Reading an Arginine-Rich Site: Notes on a Minibinder Against a Bacterial Hydrolase Domain

The most distinctive residue of this site is a lone aspartate on an exposed loop, set between a proline and a tyrosine, with arginines close by on the same face. The target is a bacterial 3-keto-disaccharide hydrolase domain-containing protein, and the binder is a minibinder of 74 residues.

Target sequence: MPQGSKARSVEVATADKVGRTALSVTFNERTARGTPNIDYIDMPTFLELPIEFENGEISVDILGELRADAPDYARAFAGIAYRITETGFEAVYLRPLNGLRLEPHPPRSRRAVQYFSYPDWRFERLREQYPDGRYEAGADIRPGEWIELTLRIQDHHVAASVNGETVLEITKAKSPPSAGRIGLFVDIGTQAYFSNLRISS
Starting binder: SKVLKIVERLLNMFKKGQIVLDELILLLEEVIELAAEGASYKEIKNAVEDIIDDMFDGPGSSPARRRRRRRRQR

Predicted starting complex, target first:
């Protein structure tokens, strides 16, 4: 585990995956069980890195796949959390099982990449208030492959590129632009691998 | 019948604790209603998956968190 990092509801290990040495990040055993009133997962689920960030570029290679115990609805959720503070964070994550390589039906074909702001602007509220889907997008991806995710962030503007193609561009991000930490984000049912993290401010 | 495969999938999700009883009932009612209207297997499958995605497509998707949220939103 990287020096100065903090595991939030996740377990972390070094692993060799598809030709790379990578960080393995997945739910820890307690979080994966989803036990009511003990493992309530409204808490963040990421590896928090000791890196301050407000504006700039974050790039990382992500390989997401389903755990053996993944629930039926899991989509290999993995991404980048940023501007992490005590009160919240922003994130962009991938849903590789919604990737265009798998020929999903609409609206799933437009839902492979998602922006959200924790806690007040999760995917449900964003979809409800912005039914044109402006905070999510399709992407030509699939699970089990290395995917480059790049975020270019300036104040309230967020652009997400997947394998070098910009697929999501947000002009009204939902949090005040403030400095905070970066995290390697996962959600339920995902075994994720991260490599080649690059940050510029 | 292919529609029965959808019902088996939903029952399996419930048995595994991935959805709670209220959610199972909602999903089964949708299957029954669409089948009665003459919807195809693919139409029923897609409708069921859309409801599942509305419920679980991101952070906070555990049945425990979902159950508590539904009560507060009612």
């Amino acid at each position: 585990m990287p020096q100065g990092s903090k595991a939030r509801s996740v377990e972390v290990a070094t692993a060799d995956k598809v030709g790379r040495t990578a960080l393995s990040v997945t739910f820890n055993e307690r979080t994966a069980r989803g036990t009511p009133n003990i493992d309530y997962i409204d808490m963040p689920t990421f590896l928090e890195l000791p890196i301050e960030f407000e504006n700039g570029e974050i790039s990382v290679d992500i390989l997401g796949e389903l755990r053996a115990d993944a629930p039926d609805y899991a989509r290999a959720f993995a991404g980048i959390a940023y501007r992490i503070t005590e009160t919240g964070f922003e994130a962009v994550y991938l849903r590789p099982l919604n990737g265009l390589r798998l020929e999903p039906h609409p609206p799933r074909s437009r839902r492979a990449v998602q922006y959200f702001s924790y806690p007040d602007w999760r995917f449900e509220r964003l979809r409800e208030q912005y039914p044109d889907g402006r905070y999510e997008a399709g992407a030509d991806i699939r699970p089990g492959e290395w995917i480059e995710l790049t975020l270019r962030i300036q104040d309230h503007h967020v652009a997400a590129s997947v394998n070098g193609e910009t697929v999501l561009e947000i002009t009204k991000a939902k949090s005040p632009p403030s400095a905070g930490r970066i995290g390697l984000f996962v959600d339920i049912g995902t075994q994720a691998y991260f490599s080649n993290l690059r940050i510029s401010s | 019948s292919k529609v029965l495969k959808i019902v088996e999938r939903l029952l399996n999700m419930f048995k595994k604790g991935q959805i709670v009883l209220d959610e199972l009932i909602l999903l089964l009612e949708e299957v029954i209603e669409l089948a009665a209207e003459g919807a195809s297997y693919k139409e029923i499958k897609n409708a069921v998956e859309d409801i599942i995605d509305d419920m679980f497509d991101g952070p906070g998707s555990s049945p425990a968190r979902r159950r508590r949220r539904r009560r507060r939103q009612r």

That aspartate is the target's D72, flanked by P71 and Y73. Around it lie the target's R75, R95, R108, R122 and R127, and a patch formed by Y93, F116 and F185. In the starting model, binder R9 and M13 on helix 1 meet D72. Binder E49, D53 and F56 on helix 3 face R108, R75 and Y73, and D57, in the loop that follows, forms salt bridges with R95 and R127. Helix 4 brings a run of arginines toward Y40, I41 and E124.

Every structure and every binding outcome here is a computer prediction, and none has been measured. Each round edits the best design so far, and its edits are kept only if the prediction improves. Try guessing each outcome from the edits alone.

1. Round 1 tries Q18L/F56Q/R68A. In terms of binding, this is predicted to be a large step backward from the best design so far. Binder Q18, in the loop after helix 1, touches P71 and uses its side chain to hydrogen-bond the backbone of D72. F56 lies against the target's Y73, and R68 on helix 4 lies against Y40. The model gives no reliable placement for the new side chains. Leucine cannot make Q18's hydrogen bond, which may be part of the loss, but three edits arrive together and none can be singled out.

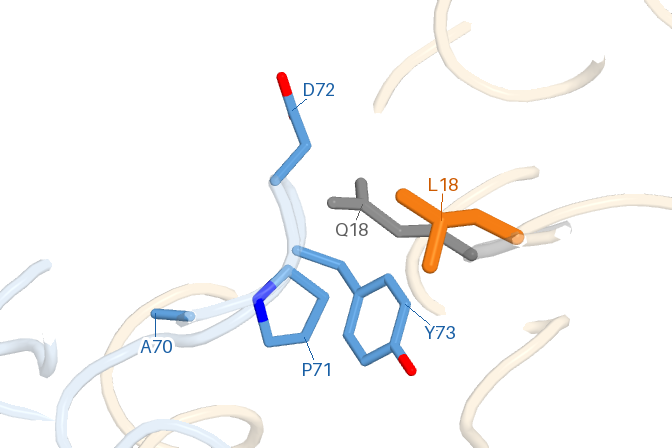
Q18L beside the target's A70, P71, D72 and Y73, with the old side chain gray, the new one orange and the target blue; the variant is laid onto the earlier pose. The close-ups each come from a single predicted structure, whose polar contacts are dashed; some don't hold up in repeat predictions, and the text doesn't count them.

2. Round 2 tries Q18D/E49F. Introducing the pair into the binder is predicted to decrease its affinity for the target sharply. Q18 has the role just described, and E49 on helix 3 forms a salt bridge with the target's R108. The edited interface cannot be placed with confidence. Phenylalanine has no charge to offer R108, a likely cost, though Q18D may contribute as well.

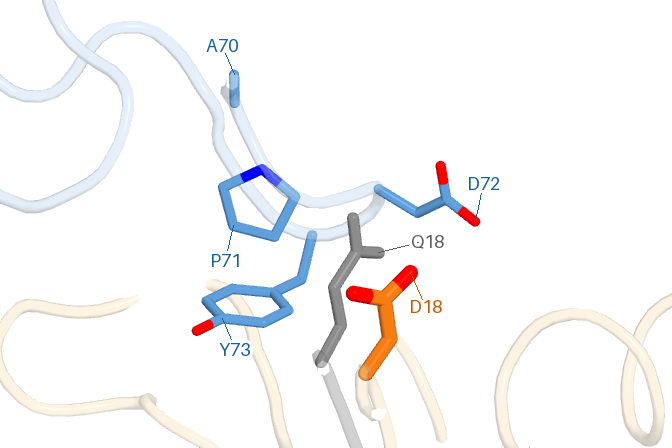
Q18D beside the target's A70, P71, D72 and Y73.

3. Round 3 tries G58S/R65I. Annotation for the binder: the pair makes it bind the target much worse, by prediction. G58 sits in the loop before helix 4, lightly brushing the target's F77, Y93, F123 and D187. R65 on helix 4 rests on Y40 and I41 and forms a salt bridge with D42, while lying near the like-charged R122. No new contacts can be trusted. Serine adds bulk where glycine had none, which may crowd the loop, but the contacts do not show which edit matters more.

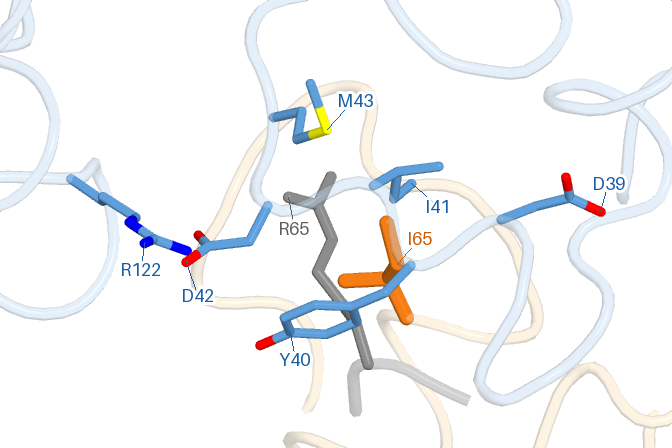
R65I beside the target's D39, Y40, I41, D42, M43 and R122, with the variant laid onto the earlier pose.

4. Round 4 tries Q18H/R69L. In terms of binding, this is predicted to be a step backward from the best design so far, though a smaller one than the rounds above. Q18 again gives up its place beside P71 and D72. R69 on helix 4 forms a salt bridge with the target's E124. The model does not settle on a dependable interface. Leucine is uncharged, so the pairing with E124 is lost, which may explain some of the drop.

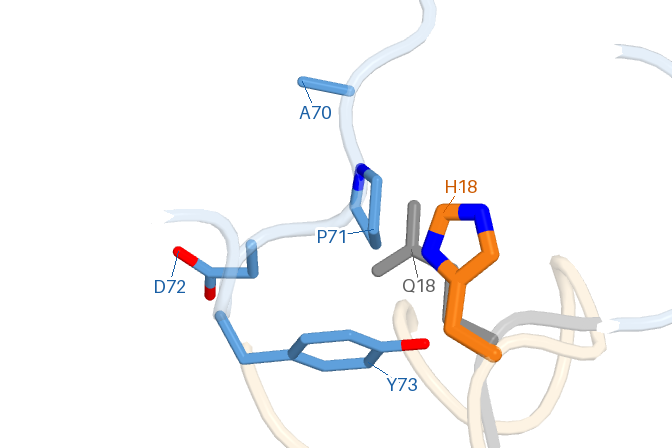
Q18H beside the target's A70, P71, D72 and Y73.

5. Round 5 tries M13N/R68K. Introducing these edits is predicted to decrease the binder's affinity for the target by a large margin. M13 on helix 1 lies against D72, and R68 against Y40. The new contacts are too uncertain to read. Lysine keeps the positive charge at 68, while asparagine is shorter than methionine and may reach the target less well. That is an inference, not a separation of the two edits.

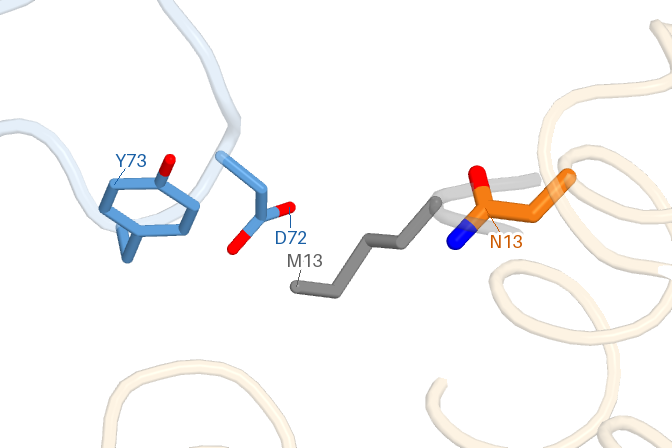
M13N beside the target's D72 and Y73, with the variant laid onto the earlier pose.

6. Round 6 tries E49D/D53K. Annotation for the binder: the pair is predicted to make it bind the target much worse. E49 pairs with the target's R108, and D53, one turn along helix 3, forms salt bridges with both R75 and R108. The pose is again unreliable. E49D keeps its charge but is shorter; D53K reverses its charge, so a lysine would face two arginines, and repulsion is a plausible reason for the loss.

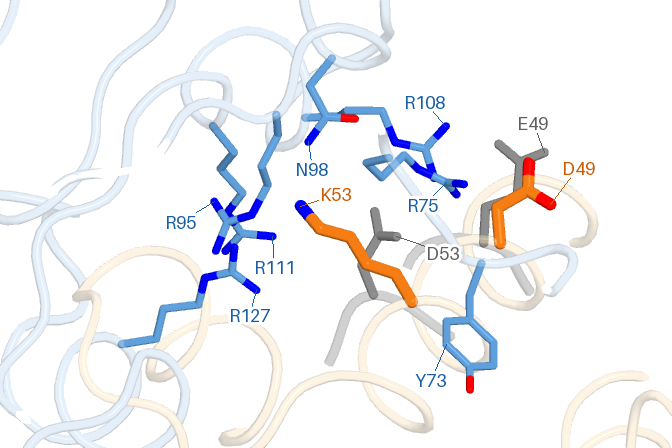
D53K and E49D beside the target's Y73, R75, R95, N98, R108, R111 and R127, with the variant laid onto the earlier pose.

7. Round 7 tries V20L/N46Y. In terms of binding, this is predicted to be an improvement over the best design so far. Position 20, in the loop after helix 1, has no steady target contact before or after. Position 46 on helix 3 touches the target's H105 both times, now with an aromatic ring, which may suit the histidine better. Elsewhere, the backbone of Q18 gains a hydrogen bond to Y73, and D57 gains a salt bridge with R75 and a hydrogen bond to N98. R9 and E49 lose some packing. The best design so far now carries L20 and Y46.

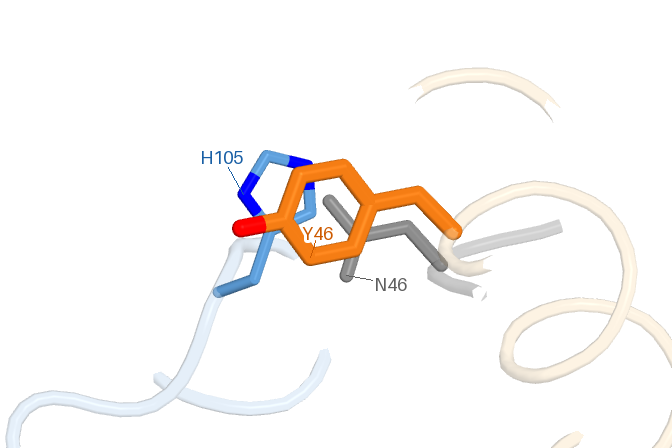
N46Y beside the target's H105.

8. Round 8 tries Y46N/A64R, which restores the original residue at 46 but keeps L20. Introducing the pair is predicted to decrease the binder's affinity for the target sharply. Y46 rests on H105, while A64 on helix 4 only grazes the target's G34, T35, P36 and D39. The edited pose is not dependable. Arginine is far larger than alanine and may not fit so close to that loop, so the round does not isolate the value of Y46.

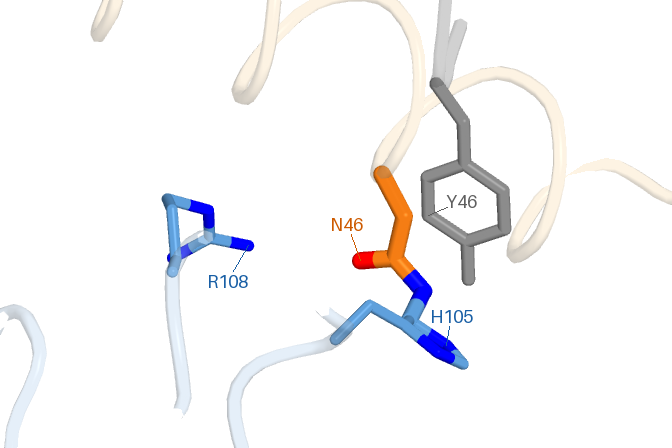
Y46N beside the target's H105 and R108.

9. Round 9 tries R9P/P59N. Annotation for the binder: these edits are predicted to make it bind the target much worse. R9 on helix 1 forms a salt bridge with D72, which proline cannot. P59, in the loop before helix 4, nestles among the target's M43, Y93, F116, F185 and D187. No clear interface replaces these. Asparagine is more polar than proline and probably suits that largely aromatic patch less well.

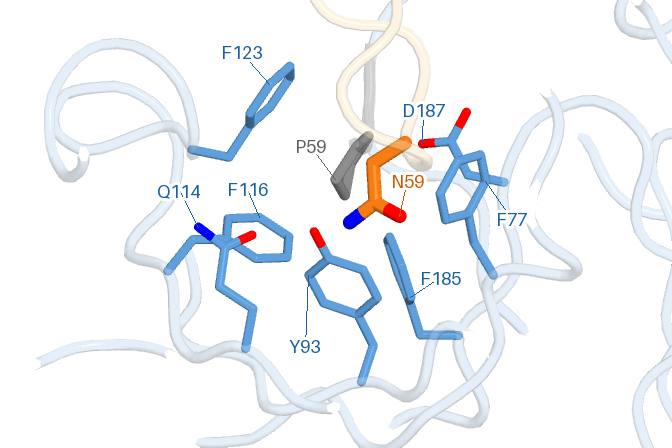
P59N beside the target's F77, Y93, Q114, F116, F123, F185 and D187, with the variant laid onto the earlier pose.

10. Round 10 tries D57M/R69Y/R71V. In terms of binding, this is predicted to be a large step backward from the best design so far. D57 forms salt bridges with the target's R75, R95 and R127 and a hydrogen bond to N98. R69 pairs with E124, and R71 hydrogen-bonds N37. The replacements have no trustworthy placement. Methionine brings no negative charge to three arginines, a likely part of the loss, though the other two edits also remove contacts.

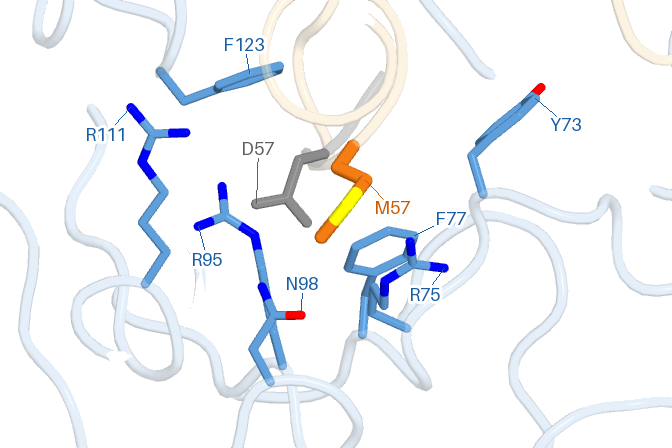
D57M beside the target's Y73, R75, F77, R95, N98, R111 and F123.

11. Round 11 tries Q18A/D54E. Introducing the pair is predicted to decrease the binder's affinity for the target by a large margin. Q18's side chain bonds the backbone of D72, and its own backbone bonds Y73. D54 on helix 3 has only faint contact with R111, F123, E124 and R127, and glutamate keeps its charge. The new arrangement is uncertain. Alanine's side chain cannot hydrogen-bond, which may matter here.

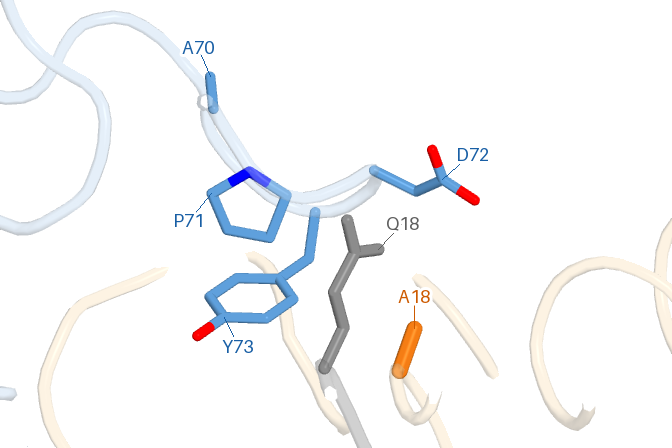
Q18A beside the target's A70, P71, D72 and Y73.

12. Round 12 tries G17K/I32V/R65Q. Annotation for the binder: the three together are predicted to make it bind the target much better. Positions 17 and 32 show no steady target contact before or after. R65 had bonded the backbone of I41, touched I41 and D42, and paired with D187; Q65 keeps only I41. Meanwhile P59's backbone gains a hydrogen bond to R122 and P63 settles against P36, but D57 loses its salt bridge with R75. These contacts do not clearly explain so large a gain. The best design so far now carries K17, L20, V32, Y46 and Q65.

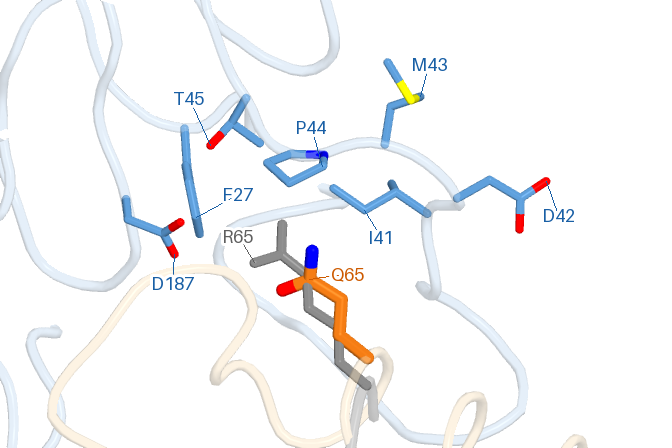
R65Q beside the target's F27, I41, D42, M43, P44, T45 and D187.

13. Round 13 tries E37A/D57A/R69I. In terms of binding, this is predicted to be a large step backward from the best design so far. Position 37 touches nothing steadily in either model. A57 touches only Y73, having lost R95, R127 and N98, and I69 moves from R122 to N37. The binder docks differently. Losing the acid that faced R95 and R127 is a reasonable suspect, though not an isolated one.

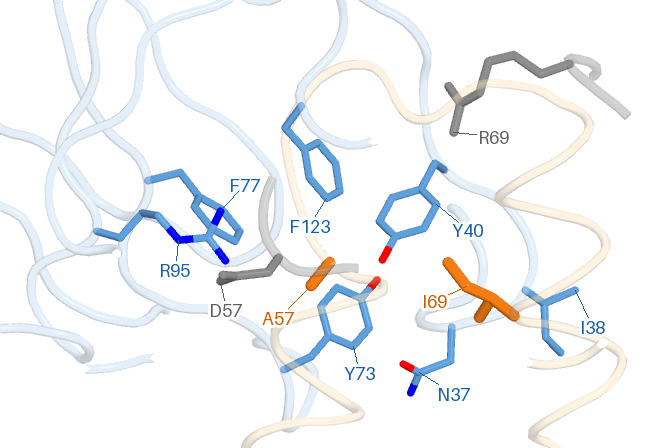
D57A and R69I beside the target's N37, I38, Y40, Y73, F77, R95 and F123.

14. Round 14 tries Q65W/R69W. Introducing both is predicted to decrease the binder's affinity for the target sharply. W65 leaves I41 for the target's E124 and R125, and W69 finds no steady partner. The pose shifts: D57 and E49 pick up contacts, but P59 loses its bond to R122 and A64 loses its backbone-to-backbone bond with G34. Two bulky side chains on helix 4 may be pushing it out of place.

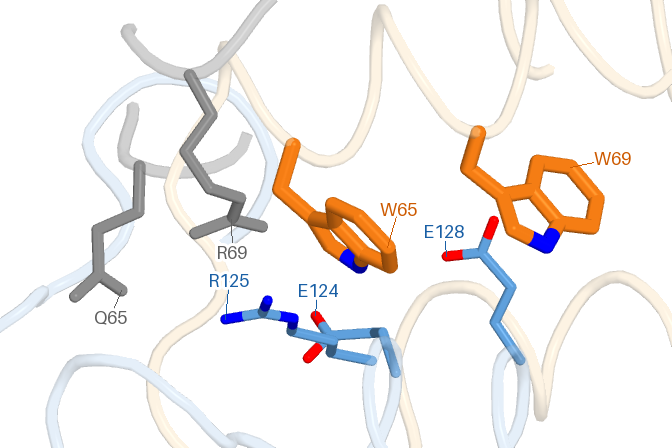
Q65W and R69W beside the target's E124, R125 and E128, with the old binder laid onto the new pose.

15. Round 15 tries F56M/G60K/A64N. Annotation for the binder: the trio is predicted to make it bind the target worse, by a moderate margin. M56 still touches Y73. K60 gains much, including a salt bridge with D187 and hydrogen bonds to T45 and the backbone of M43. N64, however, loses G34 and Y40, and as the pose shifts, M13 and Q18 lose contact with Y73. The new lysine contacts apparently do not repay what is lost elsewhere.

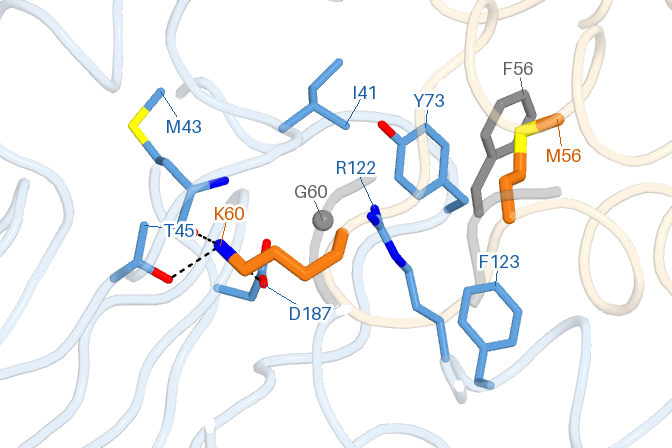
G60K and F56M beside the target's I41, M43, T45, Y73, R122, F123 and D187.

16. Round 16 tries L20I/D57N/P63S. In terms of binding, this is predicted to be a large step backward from the best design so far. L20 and P63 both lie near the target's P36, L20 only loosely. D57 pairs with R95 and R127. The edited interface is not resolved reliably. Asparagine is close to aspartate in size but uncharged, so lost charge pairing is a fair inference, with the other two edits still in play.

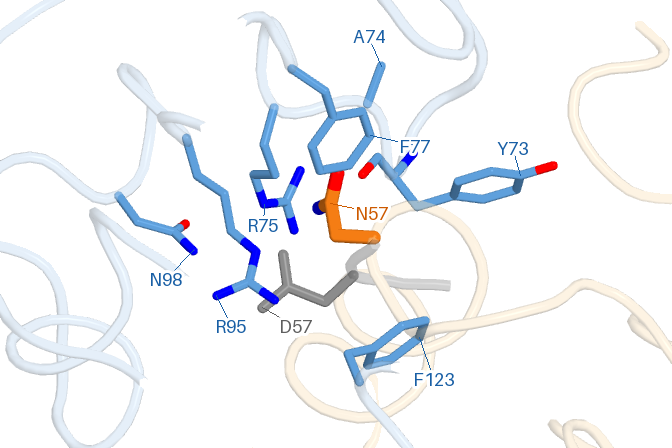
D57N beside the target's Y73, A74, R75, F77, R95, N98 and F123, with the variant laid onto the earlier pose.

17. Round 17 tries Q18E/D57A. Introducing the pair is predicted to decrease the binder's affinity for the target by a large margin. E18 loses all steady contact. A57 keeps a backbone hydrogen bond to R95 but no salt bridge. The pose shifts, and R9 and M13 let go of D72, while L20, D22 and E30 find new neighbors. Glutamate's negative charge may be unwelcome beside D72, though D57A could equally be responsible.

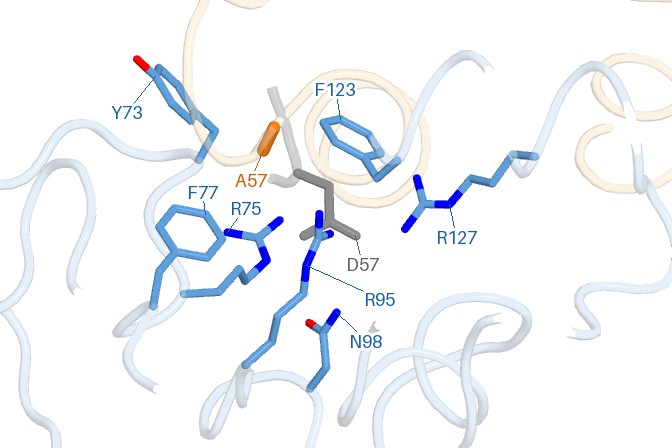
D57A beside the target's Y73, R75, F77, R95, N98, F123 and R127.

18. Round 18 tries R9H/A64Y/R72L. Annotation for the binder: these edits are predicted to make it bind the target much worse. H9 still touches D72 but without the salt bridge. Y64 reaches P36 and Y40 but gives up the backbone bond with G34. Position 72 has no steady contact either way. M13, P59 and P63 also lose contacts. Tyrosine's bulk may be holding helix 4 away from G34.

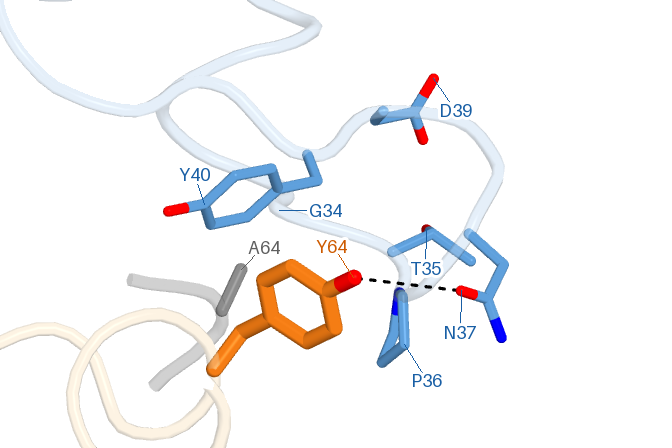
A64Y beside the target's G34, T35, P36, N37, D39 and Y40.

The best design overall is the one from round 12, with G17K/V20L/I32V/N46Y/R65Q relative to the start. It is predicted to bind far better than the starting binder.

Final binder: SKVLKIVERLLNMFKKKQILLDELILLLEEVVELAAEGASYKEIKYAVEDIIDDMFDGPGSSPAQRRRRRRRQR

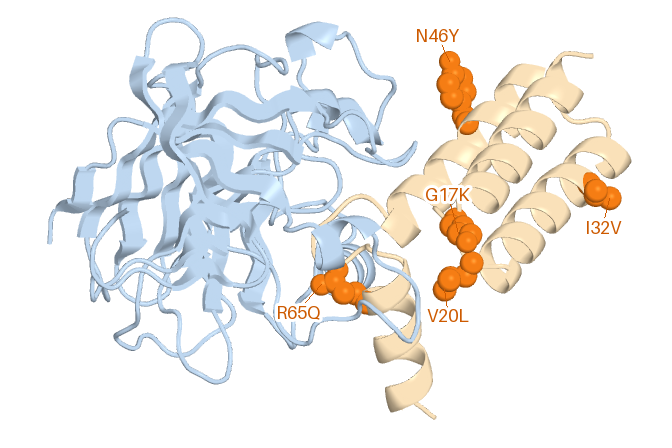
The whole final complex, with the target pale blue, the binder pale orange and the side chains that differ from the start shown as orange spheres.

What this target wants from a binder, as far as the predictions go, is charge in the right places and a close fit between them. They favor an acid at D57, facing R95 and R127: methionine, asparagine and alanine all fare worse there. D53 offers a second acid to R75 and R108, where a lysine does poorly. Near D72 they favor the positive R9 and the neutral, hydrogen-bonding Q18, for which five different replacements all lose ground.

Between the charges, the site takes shape-matched contacts: F56 and M13 against Y73, Y46 against H105, and P59 against the patch of Y93, F116 and F185. On helix 4, A64 seems best kept small, since arginine, asparagine and tyrosine all lose there. Glutamine belongs to the best design at 65, while isoleucine and tryptophan do not help, and no replacement for R69 does either.

The things to avoid are removing or reversing the acids that face arginines, and adding bulk where helix 4 meets G34. Hold these lessons loosely, because every edit was tried in company and no position was tested alone.